# Point mutations in a minibinder against the MPN domain of EF_2926

The target was the MPN domain of the UPF0758 protein EF_2926 from Enterococcus faecalis.

Target sequence: KVTSSQQVAQRLLQEMKGLQQEHLICIYLNTKNDIIQQKTIFKGSLNQSIAHPREIFREAVKYSSARILLAHNHPSGNPTPSPQDIQFTKRMEECGEMMGIQLLDHIILGDSGYISLREENFF

Starting binder sequence: MTKEELIEIDIKALENVVILMIRFFKIMYKDFKKEYKEAMDSGDYKLAKKIYDQYMRDTAEDLEEFLRNFPNFVKIMAKDIADEQ

Folding the sequences together gives this model.
């Protein structure tokens, strides 16, 4: 059960340690915030793919998901969001509102720390 | 759980899955329409064709997957609804 972005980030810092590319993952949650599935959506630049909303929300239909949480790492080790990260997050929030599937947060993972875009009020 | 409660859960699950599928295809169409129109308006007809062809392939693929798995989606939804009770 997910109770905070910190809880998720601490686990993901270990799981994504040493990755040489950006990996975007989506965590699919039920109405009780239990994790139904975690899926790697994309490896590489977040800017490139118009297909990200389709893939993310297709899986949400398959899992009958109520909410989603996004995460990706910065291989540089610096979790500071880029303008592109923020723009992507806002687009996913908009799609989520239309789907009725809330985007709880987007977490950016660095070497030893993370940034929650929700907690930092980027969206 | 009573027979009536089970029936209500099944009907709600079916409705919720249908609504999710409708919303998904509406959003994908909205995104396609915007991108296609922008490409056509800019005169980039090769890009417009690529966008149209990709949308057609993706939509067909999604429909096939959803059709094949529809009963399973409803079972998952019904379980989630029942667990909330």
């Amino acid at each position: 059960k997910v109770t905070s972005s910190q809880q998720v980030a601490q686990r993901l810092l270990q799981e994504m340690k040493g990755l040489q590319q950006e990996h975007l993952i989506c965590i699919y949650l039920n109405t009780k915030n239990d994790i139904i599935q975690q899926k790697t959506i994309f490896k590489g630049s977040l800017n490139q793919s118009i297909a990200h909303p389709r893939e993310i929300f297709r899986e949400a239909v398959k899992y009958s998901s109520a909410r989603i949480l996004l995460a990706h790492n910065h291989p540089s080790g610096n979790p500071t969001p880029s303008p592109q990260d923020i723009q992507f997050t806002k687009r996913m929030e908009e799609c989520g509102e239309m789907m009725g599937i809330q985007l709880l947060d987007h977490i950016i993972l660095g070497d030893s720390g993370y940034i929650s875009l929700r907690e930092e009020n980027f969206f | 759980m009573t027979k009536e409660e089970l029936i209500e859960i099944d009907i709600k699950a079916l409705e919720n899955v249908v609504i999710l599928m409708i919303r998904f295809f509406k959003i994908m169409y909205k995104d396609f329409k915007k991108e296609y129109k922008e490409a056509m308006d800019s005169g980039d007809y090769k890009l417009a064709k690529k966008i149209y062809d990709q949308y057609m392939r993706d939509t067909a693929e999604d429909l096939e997957e959803f059709l094949r798995n529809f009963p399973n989606f409803v079972k998952i939804m019904a379980k989630d609804i029942a667990d909330e009770q």

All structures and binding outcomes described here were computed, and none was measured in an experiment.

(1) M28K, in the binder's first helix, caused a large predicted loss. Met28 had rested against Pro53 and Arg54 in a target helix. The lysine gave up that packing and brought a positive charge close to Arg54, so repulsion probably compounded the loss of nonpolar contact. The starting sequence remained the working design.

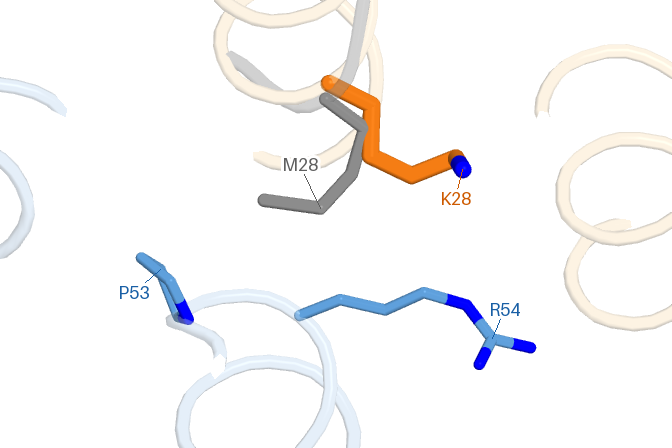
M28K beside target Pro53 and Arg54, with the old side chain in gray, the new one in orange and target residues in blue. The close-ups each come from a single predicted structure, whose polar contacts are dashed; the discussion ignores those that don't recur across predictions.

(2) F66M, in the second helix, left predicted affinity about the same and was not kept. Phe66 had lain against target Arg58 and Val61, whereas methionine reached only Val61. Elsewhere, binder Thr59 gained a hydrogen bond to target Arg54. The ring's contact with Arg58 was apparently either dispensable or offset by this bond.

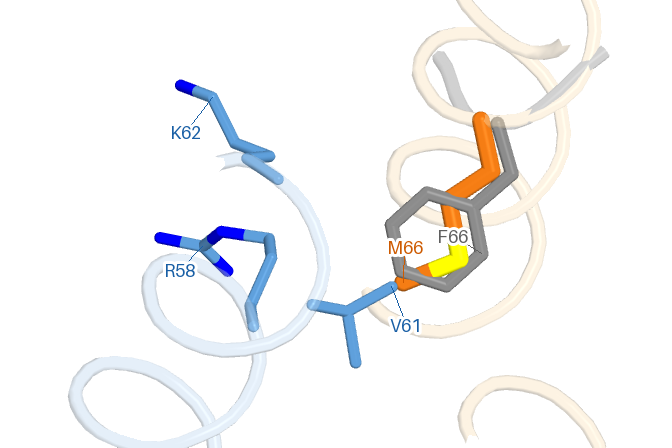
F66M with target Arg58, Val61 and Lys62.

(3) The M21D mutant scored level with the working design and was set aside. This first-helix position only grazed target Val61, whether it held methionine or aspartate. So marginal a contact may explain why a charge could replace a nonpolar side chain without evident cost.

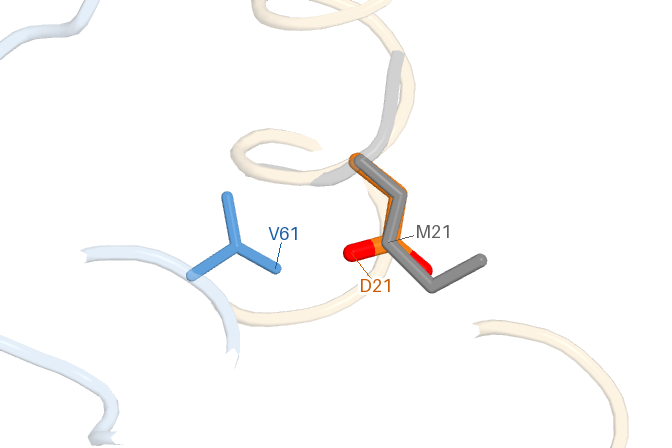
M21D with target Val61.

(4) D83N, near the end of the second helix, had a neutral predicted effect and was not adopted. Aspartate and asparagine both formed a backbone hydrogen bond with Lys32 in a target loop, an interaction that would not be expected to require the side chain's negative charge.

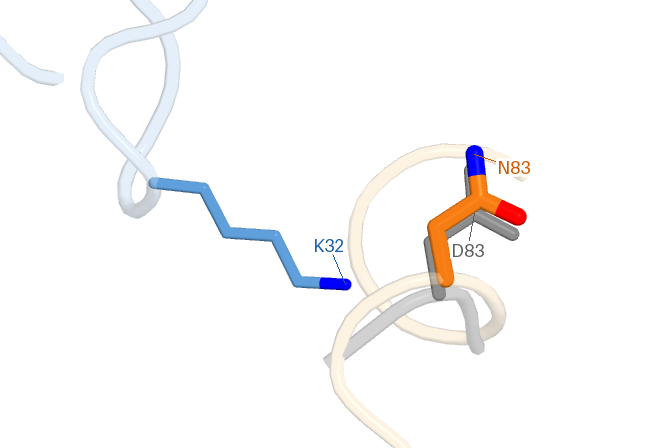
D83N with target Lys32.

(5) With L20I, in the first helix, the modelled interface neither improved nor deteriorated. Leucine had touched target Ile101, while isoleucine met Val61 instead, and binder Thr59 gained a hydrogen bond to target Arg54. One nonpolar contact seemed to substitute for another. Leu20 was retained.

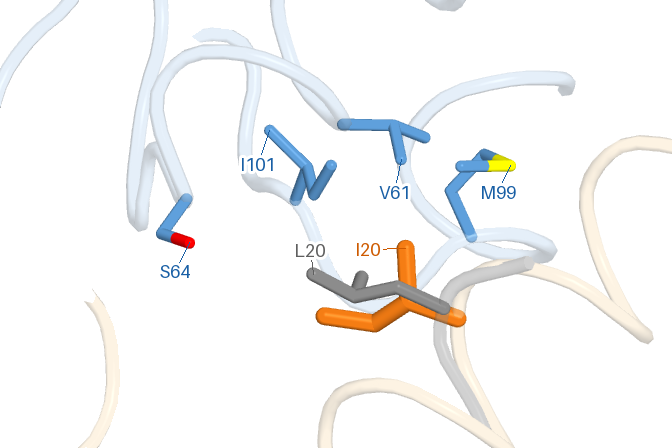
L20I among target Val61, Ser64, Met99 and Ile101.

(6) F24Y, in the first helix, gave higher predicted affinity and entered the working design. Both rings sat among target Arg54, Phe57, Arg58, Val61 and Met99, where nonpolar groups and the long arginine side chains offer surfaces suited to an aromatic residue. No hydrogen bond appeared for the added hydroxyl, so the local contacts did not explain the gain. Nearby, binder Ile27 reached target Cys95, and binder Lys30 formed a salt bridge with target Glu94 and leaned on Met98. Binder Asp62 lost its salt bridge to target Arg58, and binder Asp83 its backbone hydrogen bond to target Lys32.

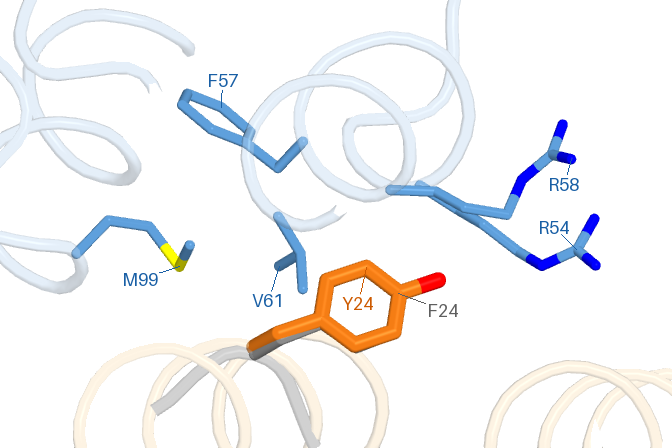
F24Y among target Arg54, Phe57, Arg58, Val61 and Met99.

(7) D80H, late in the second helix, scored about the same as the new working design and was not kept. Asp80 had touched and hydrogen-bonded to target Thr31. Histidine instead lay against target Ile36 and Ser64 and bonded to the backbone of Tyr63, apparently an even exchange. The salt bridge from binder Lys30 to target Glu94 disappeared.

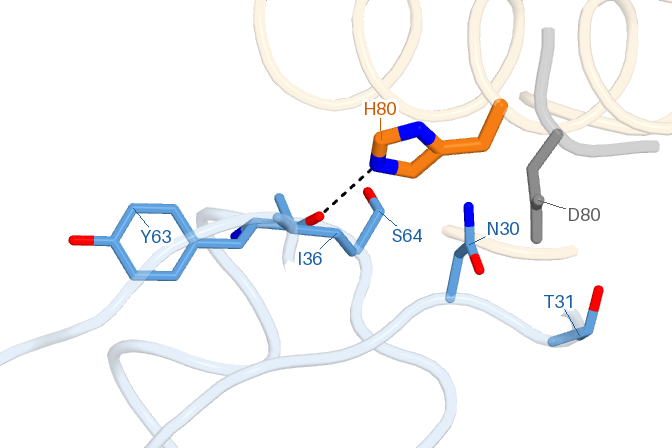
D80H with target Asn30, Thr31, Ile36, Tyr63 and Ser64.

(8) D31W, in the first helix, brought no clear predicted gain or loss. Asp31 had formed a salt bridge with target Arg91. Tryptophan spread across target His52, Pro53, Arg91, Met92 and Cys95 and hydrogen-bonded to His52. Binder Asp62 recovered its salt bridge with target Arg58, while binder Lys30 lost its own with target Glu94. The broader packing may only have repaid the loss of the aspartate's charge pair, and Asp31 stayed.

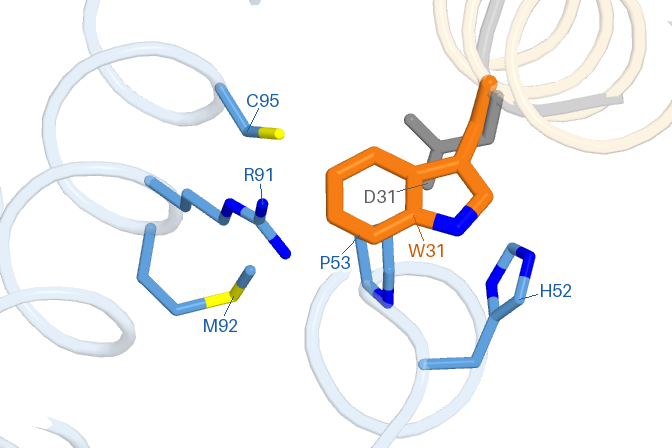
D31W with target His52, Pro53, Arg91, Met92 and Cys95.

(9) K30Y, also in the first helix, left predicted affinity essentially unchanged and was not carried forward. Tyrosine preserved the lysine's contact with target Met98 but could not replace its salt bridge to Glu94, which suggested that this bridge contributed little.

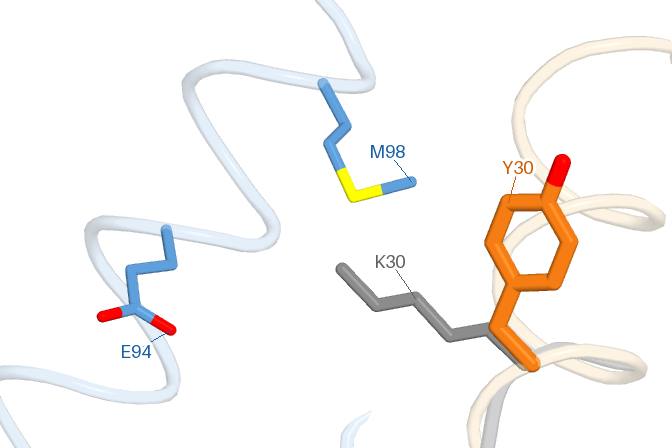
K30Y beside target Glu94 and Met98.

(10) The I27L mutant scored above the working design and replaced it. From the first helix, Ile27 had contacted target Cys95, Met98 and Met99. Leucine held these and also reached Phe57, although binder Lys30 lost its salt bridge to target Glu94. Leucine branches farther from the backbone than isoleucine and generally suits helices better, and either property could have helped it fit this hydrophobic patch.

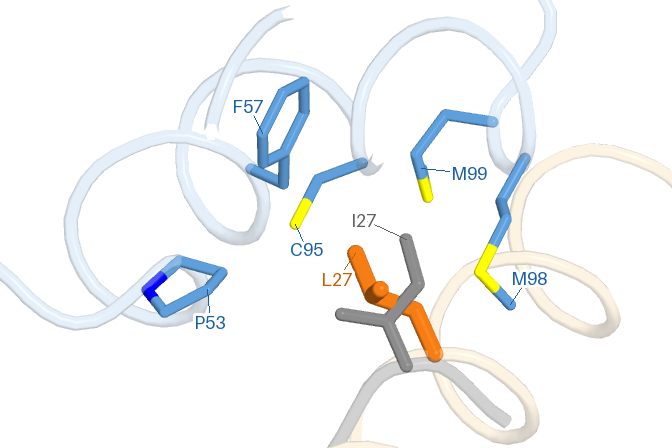
I27L among target Pro53, Phe57, Cys95, Met98 and Met99.

(11) For D80E, the predicted effect was negligible. In the working design, Asp80 lay against target Asn30 and Thr31 and hydrogen-bonded to both the backbone and side chain of Thr31. The longer glutamate touched and bonded to Asn30 alone, and binder Ile76 lost contact with target Ser64. This loop seemed to accept alternative polar arrangements. Asp80 was retained.

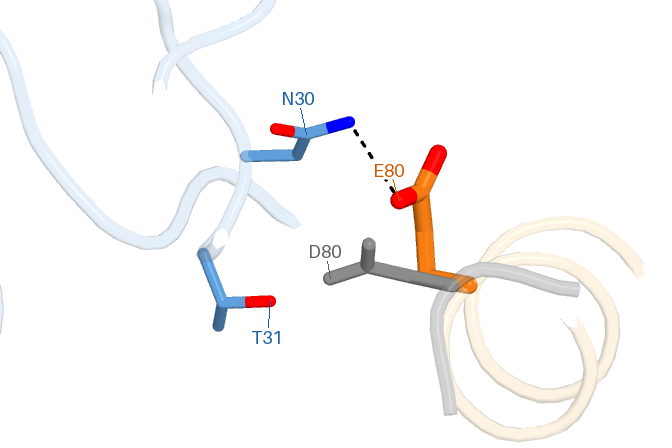
D80E beside target Asn30 and Thr31.

(12) Y24W made the modelled interface deteriorate sharply and was rejected. Tryptophan still met target Phe57, Val61 and Met99, but it lost the tyrosine's contacts with Arg54 and Arg58. The larger ring system probably could not settle against the arginines as phenylalanine and tyrosine had, indicating that aromatic character alone was insufficient.

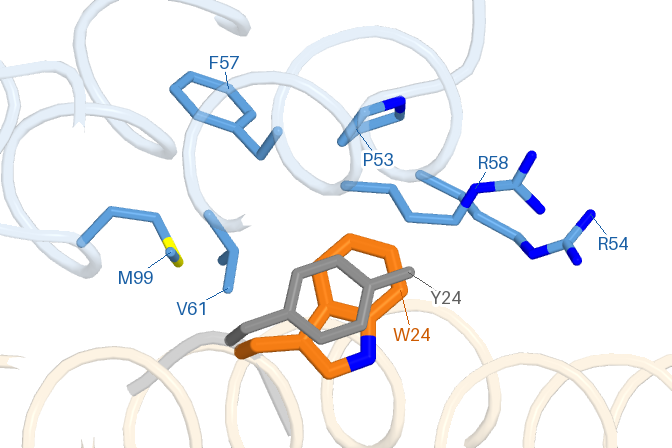
Y24W among target Pro53, Arg54, Phe57, Arg58, Val61 and Met99.

(13) With L27E, predicted affinity was far lower, and the mutation was discarded. Leu27 had nestled among target Phe57, Cys95, Met98 and Met99. The mutant could not be placed reliably on the target, so its contacts were unknown. A likely cause was the cost of stripping water from a carboxylate to bury it in a nonpolar patch.

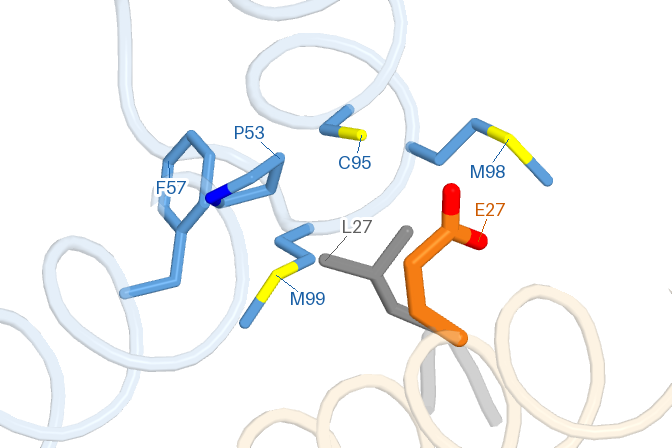
L27E with target Pro53, Phe57, Cys95, Met98 and Met99.

(14) F73M, in the second helix, produced a predicted gain and joined the working design. Like phenylalanine, methionine contacted target Val61 and Lys62 and made a backbone hydrogen bond with Ser64. The differences lay elsewhere: binder Leu20, Phe66 and Ile76 gained contacts with target Ser64, Lys62 and Tyr63, respectively, while binder Asp31 and Glu84 no longer rested on target Pro53 and Thr31. The slimmer, more flexible side chain may have let its neighbours settle closer to the target.

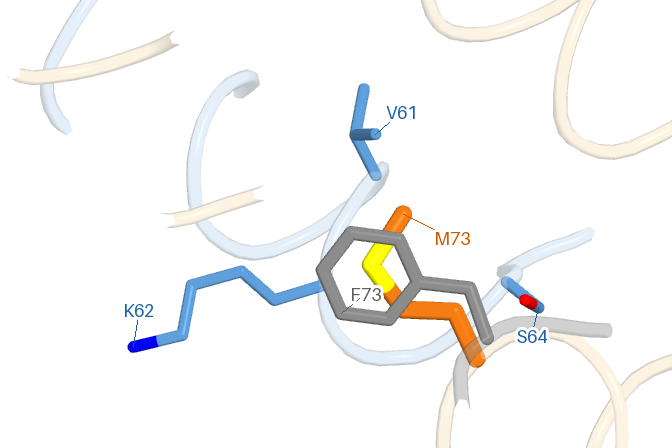
F73M with target Val61, Lys62 and Ser64.

(15) L20V scored on a par with the working design and was not adopted. Leu20 had touched target Ser64 and Ile101, and the shorter valine traded both for Val61. Together with the isoleucine mutant, this suggested that the position tolerated aliphatic side chains of differing shape.

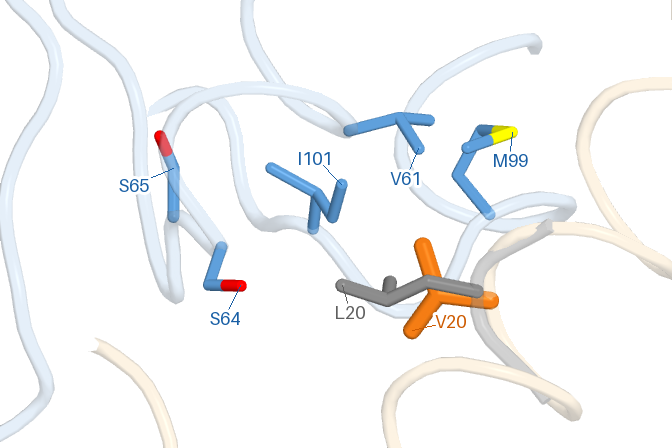
L20V among target Val61, Ser64, Ser65, Met99 and Ile101.

(16) The predicted effect of Y24V was strongly negative, so Tyr24 stayed. Valine kept contact with target Val61 and Met99 but fell short of Arg54, Phe57 and Arg58. Binder Leu20, Met28 and Lys30 also parted from target Ser64, Pro53 and Met98, respectively. Although binder Asn69 now touched target Lys62, binder Glu65 came near the like charge of target Glu59. Removing the ring probably left the site underfilled and disturbed the surrounding fit.

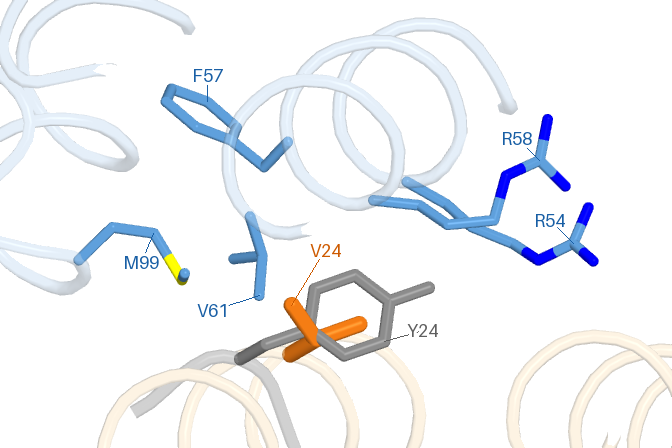
Y24V among target Arg54, Phe57, Arg58, Val61 and Met99.

(17) D83Q made no appreciable difference to predicted affinity and was not kept. Asp83 by now only brushed target Lys32, and glutamine had similarly faint contact with Asn30, Lys32 and Asp34. Binder Asp80 lost a backbone hydrogen bond to target Lys32 without evident cost. As with asparagine, the result suggested a peripheral role for position 83.

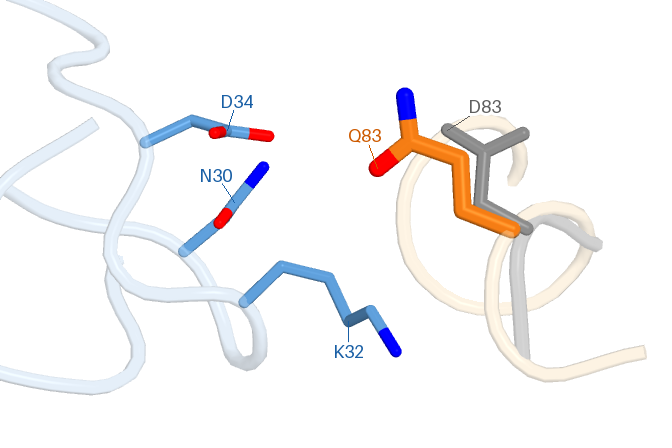
D83Q with target Asn30, Lys32 and Asp34.

The best design carried F24Y, I27L and F73M. It scored far above the starting sequence, and its interface was modelled with confidence.

Final binder sequence: MTKEELIEIDIKALENVVILMIRYFKLMYKDFKKEYKEAMDSGDYKLAKKIYDQYMRDTAEDLEEFLRNFPNMVKIMAKDIADEQ

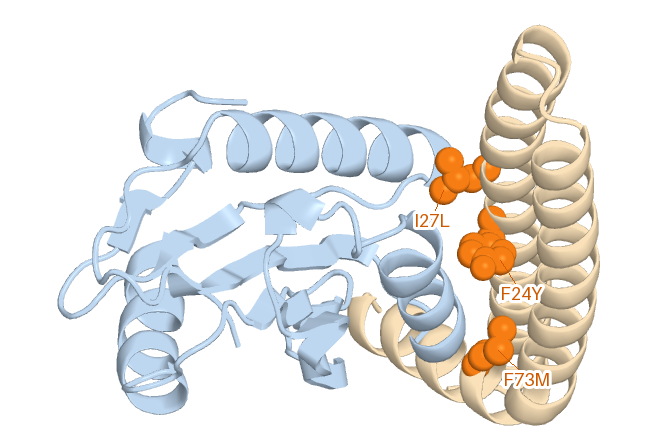
The whole final complex, with the target in pale blue, the binder in pale orange and side chains that differ from the start as orange spheres.

Overall, the predictions favored a binder whose first helix fitted closely against the target's helical surface around Phe57, Val61, Cys95, Met98 and Met99. Binder position 24 called for a single aromatic ring that also reached target Arg54 and Arg58, with tyrosine preferred to phenylalanine. Position 27 favored leucine over isoleucine, and position 28 favored methionine over lysine beside target Pro53 and Arg54. On the second helix, methionine was preferred to phenylalanine at position 73, against target Val61 and Lys62.

Acidic binder residues complemented the target's positive charges around this core. In the final model, Asp58, Glu61 and Asp62 paired with target Arg54, Asp62 also with target Arg58, and Glu65 with target Lys62, although none of these residues was mutated to test its contribution. Binder positions 20, 21, 30, 31, 66, 80 and 83 accepted the substitutions tried without a predicted gain, even where contact became more extensive. The predictions argued most strongly against a bulkier or much smaller side chain at binder position 24, a negative charge at 27 and a positive charge at 28.